Q: This site on a bacterial peroxidase is a mostly helical surface of aliphatic and aromatic side chains, mixed with polar and charged ones. How does a minibinder cover the greasy parts while accommodating the rest?

The target is: MLEPRLAALLDYARKLTTSPSSCRREDVQSLRDAGATDSEIHALVQVAAYFNYINRVADALGVDAEPEHE

The starting binder, our first template, is: SSSSSSSDFLIILIIAALIFSAIEANPENDPEVVEEALDEAEEIAEEAGSEKAKKFVAALKEEFEKNPHLGSKSKARRMPKIALKL

This is the structural model for those sequences.
């Protein structure tokens, strides 16, 4: 079972992925109320946007994201 | 692309965000902060039942253990690339 903080972050990540145009400032406050820190929220938004950007580019151009292995 | 890979992707996003956040909020570069965040990330992957998320956490733990003297921020910048190779 996920903590309320993690459940809220997951739900917002899903929203950022499937319906980014419906995101509102109230969504951020709901994350804070569930216990997420501003640092976590900021990091989530940046990471989600980057992953979705890369996936969208790959889908649109018919290429995989350029992986960089160690 | 026919399985529940989108759920794995969301779990990996959360884990990457939590680890990145912990590192950015750690001005003293305290290694216990990163270890606690990685332990929490492992619990998240197990609760979600996501094998890809478990592999992602394992890869992050290995990366942080191999180079303990490298700044945690440089390791954090590699997390999106690690996730992409899964």

A: We can compare each mutant with the template, meaning the best design so far. All structures and outcomes here are computed predictions, with no experimental test behind them.

Q: What happens with I14->F and I44->W in the binder?

A: Computed binding goes down. In the template, I14 on helix 1 nestles against target L9, L10 and L44, while I44 on helix 2 meets target L6. The mutant cannot be placed reliably; the bulkier rings may crowd these leucines.

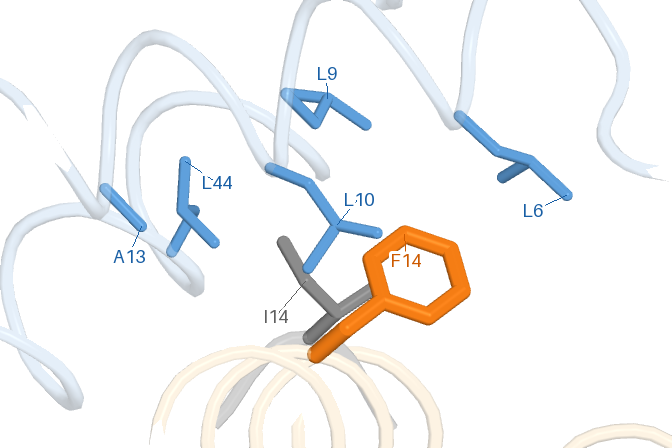
I14->F is shown with the old side chain gray, the new one orange, and target residues, including L9, L10 and L44, blue. Only one of the repeated predictions is pictured each time, with dashes for its possible hydrogen bonds; the description keeps to bonds found in a majority of the models.

Q: And E40->D with K85->I?

A: This mutant underperforms in silico. Binder E40 forms a salt bridge with target R5, whereas K85 has no lasting partner. The shorter aspartate might not reach, but there is no dependable structure to check.

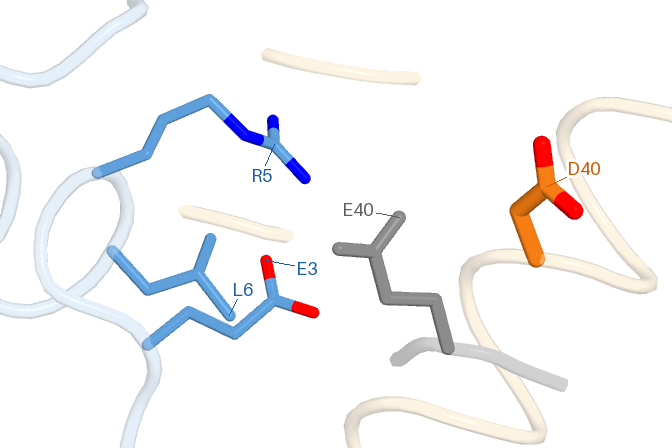
E40->D appears beside target E3, R5 and L6.

Q: What about F9->E and A83->E?

A: Predicted binding is reduced. Both original residues lean on target F51, from helices 1 and 4. The mutant's placement is uncertain, though burying carboxylates against that ring would probably be costly.

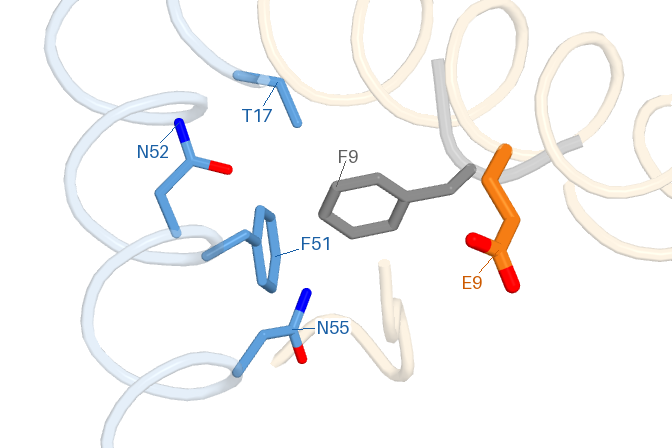
F9->E is drawn with target F51, N52 and N55.

Q: Suppose F9->I comes with L18->M and E47->P?

A: The modelled interface deteriorates, leaving no clear arrangement. Originally, F9 meets target F51, L18 meets target E40, and E47 grazes target M1 and L2. Losing the ring could matter, as could putting proline into helix 2.

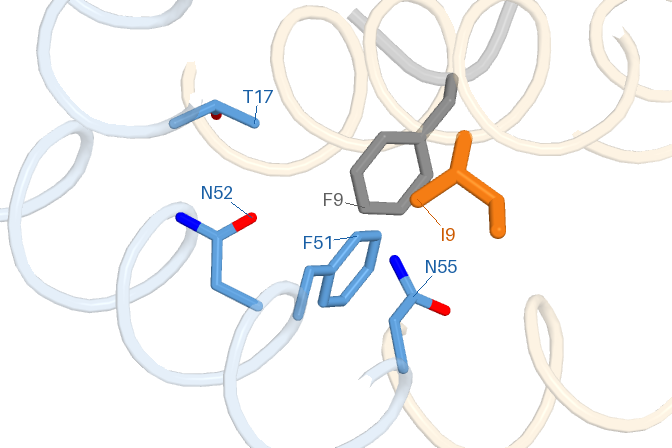
Target F51, N52 and N55 accompany F9->I.

Q: How about F9->L with K85->N?

A: The pair is predicted to diminish binding, and its contacts are unresolved. Every replacement of binder F9 accompanies a setback, suggesting that target F51 prefers an aromatic neighbor, although none is tested alone.

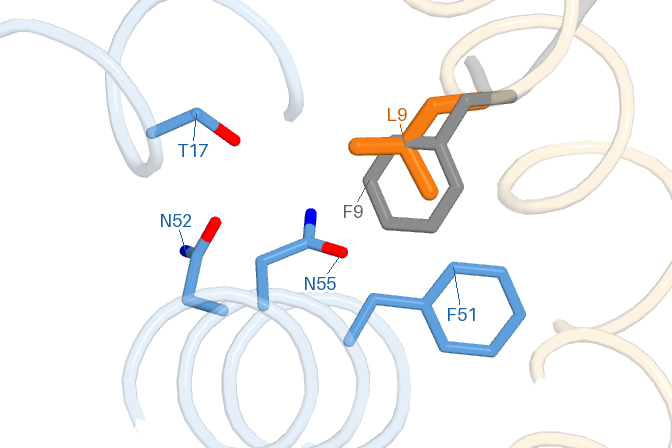
F9->L is shown near target F51, N52 and N55.

Q: What do F20->Y and E47->K do?

A: Computed binding goes up, and both join the template. Y20 rests on target A43 as phenylalanine does, and K47, like the glutamate, only brushes target M1 and L2. These contacts do not explain the gain.

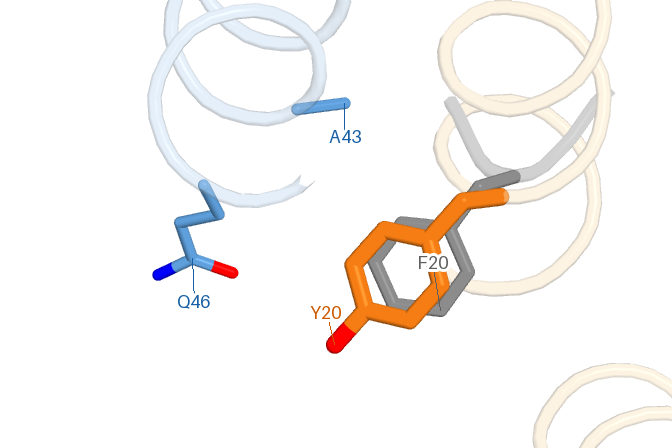
F20->Y appears with target A43 and Q46.

Q: And A76->L with P80->A, both on helix 4?

A: Predicted binding is greatly improved, so both carry forward. L76 reaches target Y50, where alanine has no stable contact. A80 keeps proline's contacts with target Y50 and F51, while binder L10 leaves target L10. Extra hydrophobic coverage and a more regular helix could each contribute.

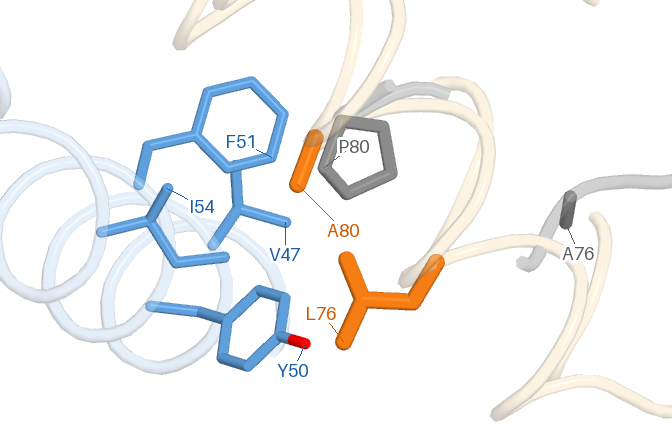
P80->A and A76->L are drawn with target Y50 and F51.

Q: What follows from L18->I and L76->I?

A: The modelled interface deteriorates sharply. I76 loses target Y50, and I18 merely skims target R5, L6 and E40 instead of resting on E40. Binder F9 and A17 also lose target N52 and V47, respectively. Isoleucine branches nearer the backbone than leucine, so shape may matter as much as greasiness.

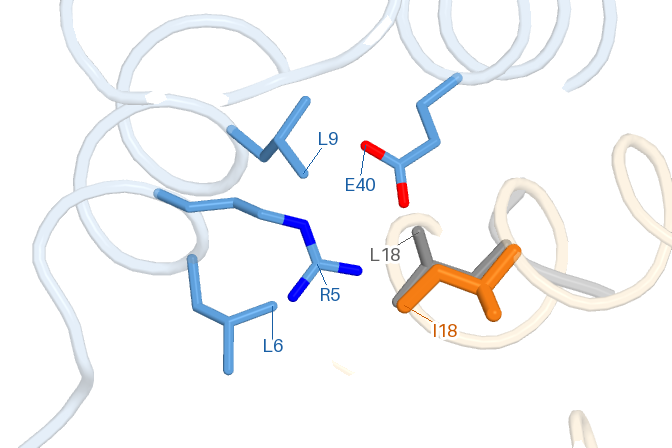
L18->I is shown among target R5, L6, L9 and E40.

Q: How does A17->F with L76->K fare?

A: It underperforms badly in silico, with no trustworthy placement. Binder A17 fits against target A43, L44 and V47, probably leaving little room for a ring. Lysine also puts a charge where leucine covers target Y50.

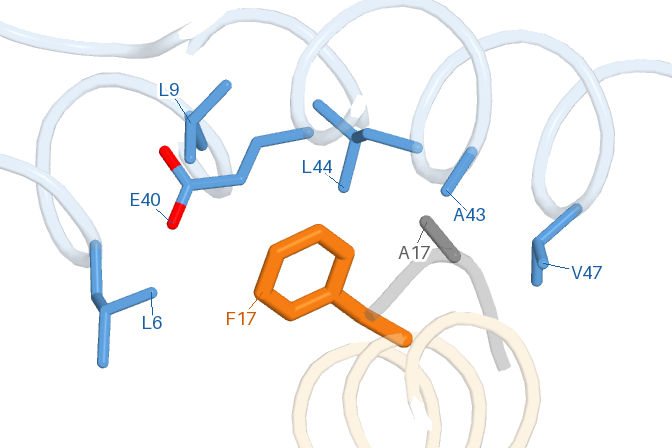
A17->F appears with target A43, L44 and V47.

Q: What about L13->Q and R77->E?

A: Predicted binding is reduced. Binder L13 touches target A13, V47, A48 and F51; glutamine keeps only A48 and hydrogen-bonds to target T17. E77 sits against target Y50, which arginine only grazes. The new contacts apparently fail to repay the lost nonpolar packing.

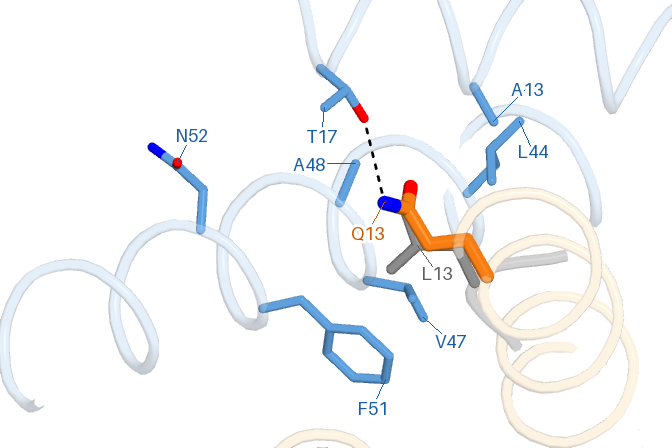
L13->Q is drawn with target T17, V47, A48 and F51.

Q: And L10->M with Y20->D?

A: Predicted binding is essentially unchanged, and the template stays. M10 keeps target A13 and R14 and adds T17, while D20 keeps target A43 but loses V47. Binder I11 also leaves target L10, and binder E40's salt bridge to target R5 disappears. Gains and losses may cancel.

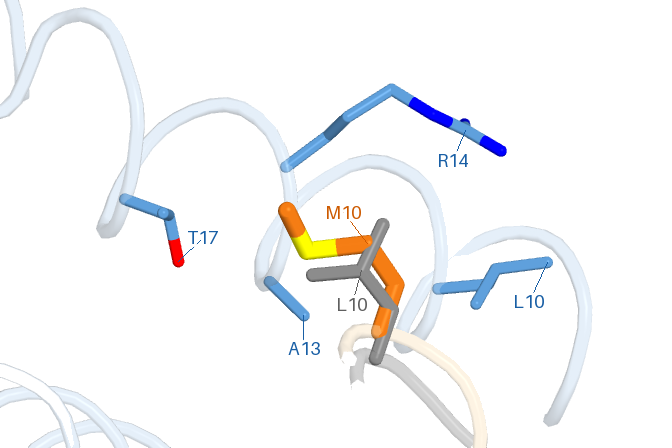
L10->M is shown beside target A13, R14 and T17.

Q: Suppose A17->Y, E40->H and K85->L come together?

A: Computed binding goes down steeply, and no reliable complex emerges. Tyrosine may overfill alanine's space beside target A43, L44 and V47, while histidine removes the negative charge facing target R5. Binder K85 has no persistent contact to lose.

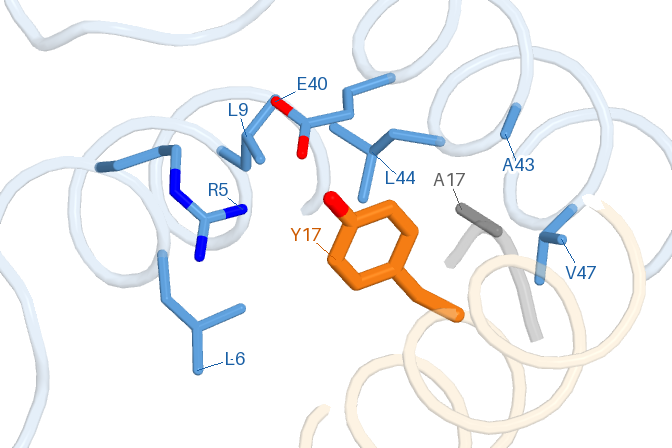
Target A43, L44 and V47 are drawn around A17->Y.

Q: What of I12->L, A17->L and A80->F?

A: Together they are predicted to diminish binding greatly. In the template, I12 only brushes target F51, but A17 lies against target A43, L44 and V47, and A80 against target Y50 and F51. The mutant's geometry is uncertain; enlarging the alanines could force the surfaces apart.

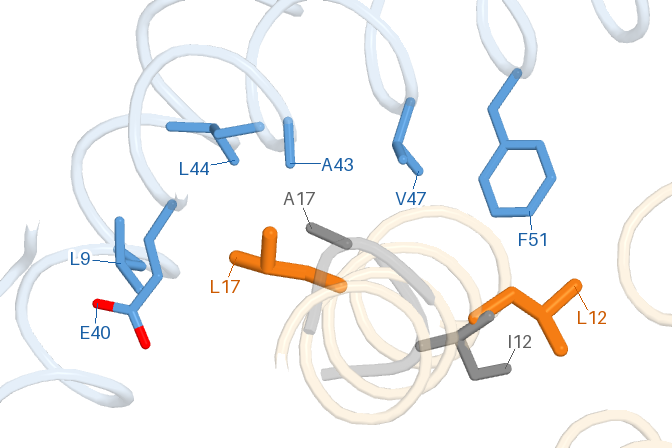
A17->L and I12->L appear with target A43, L44, V47 and F51.

Q: And E24->D with L76->E?

A: This mutant underperforms by a wide margin in silico and has no convincing placement. Binder E24 hardly reaches target H42, so swapping the leucine on target Y50 for a charged residue seems the likelier cause.

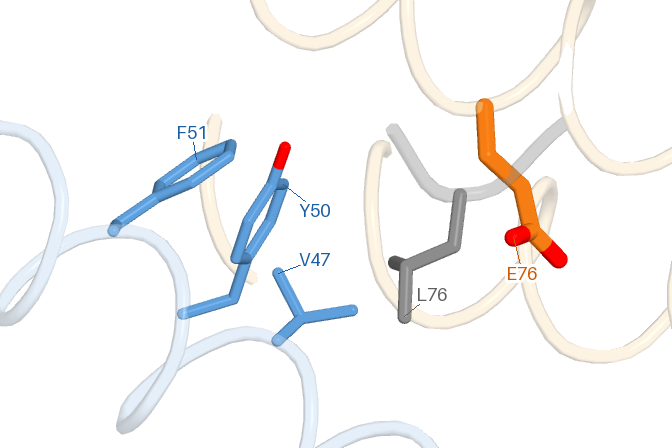
L76->E is shown with target V47, Y50 and F51.

Q: What happens with I12->V and A16->Q?

A: The modelled interface deteriorates markedly. V12 loses a faint contact with target F51, while Q16 keeps alanine's contact with F51 and adds target V47. However, binder F9, A17 and A80 lose target N52, V47 and Y50, respectively. The longer glutamine may disturb the surrounding fit.

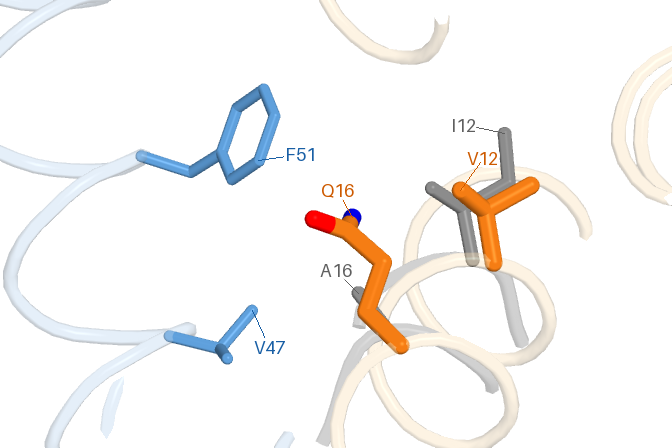
A16->Q and I12->V are drawn beside target V47 and F51.

Q: What about just A17->L and A80->F?

A: Predicted binding is again greatly reduced, with no settled arrangement, so the drop does not require I12->L. Crowding near target V47 or F51 is plausible, but the two alanine mutations cannot be separated.

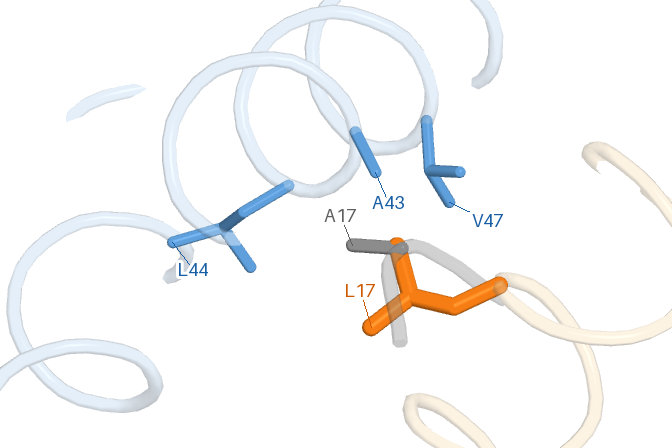
A17->L appears beside target A43, L44 and V47.

Q: How do S6->E, L13->I and I14->V fare?

A: The mutant outperforms the template in silico and replaces it. E6 forms a salt bridge with target R14, where serine has no regular partner. I13 keeps target A48 and F51 but gives up A13 and V47; V14 retains target L9 and L10. Binder F9 gains target N55. The charge pair, the adjusted packing, or both may be responsible.

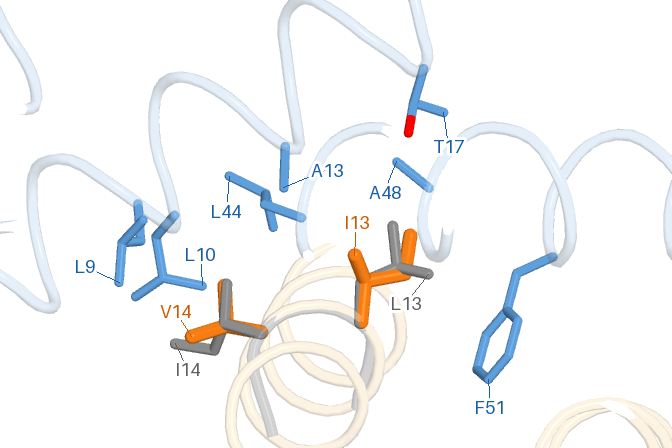
L13->I and I14->V are shown with target L9, L10, A48 and F51.

Q: Which design comes out best overall?

A: The one carrying S6->E, L13->I, I14->V, F20->Y, E47->K, A76->L and P80->A. Its predicted binding is greatly improved over the start, and its interface is modelled with confidence.

Its sequence is: SSSSSESDFLIIIVIAALIYSAIEANPENDPEVVEEALDEAEEIAEKAGSEKAKKFVAALKEEFEKNPHLGSKSKLRRMAKIALKL

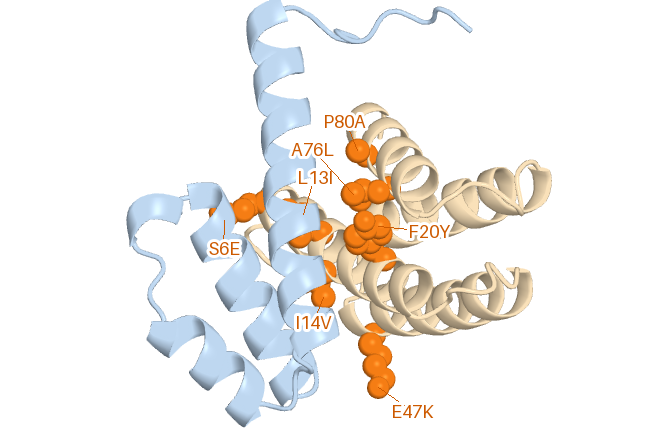
The whole final complex shows the target in pale blue and the binder in pale orange, with side chains that differ from the start as orange spheres.

Q: So what does this target want from a binder?

A: The predictions favor a closely fitted nonpolar face on helices 1 and 4. Binder F9, I13, A16, A80 and A83 gather around target F51, with an aromatic ring apparently preferred at position 9. Leucine at 76 covers target Y50, medium aliphatic residues at 11 and 14 meet target L10, and Y20 lies over target A43 and V47. Polar partners complete the face: binder E6 for target R14, and binder S21 for target S39.

They disfavor bulk at binder positions 14, 16, 17 and 80, polar or charged replacements at 9, 13, 76 and 83, and isoleucine at 18 or 76. Because the mutations come in groups, each single-position preference remains an inference.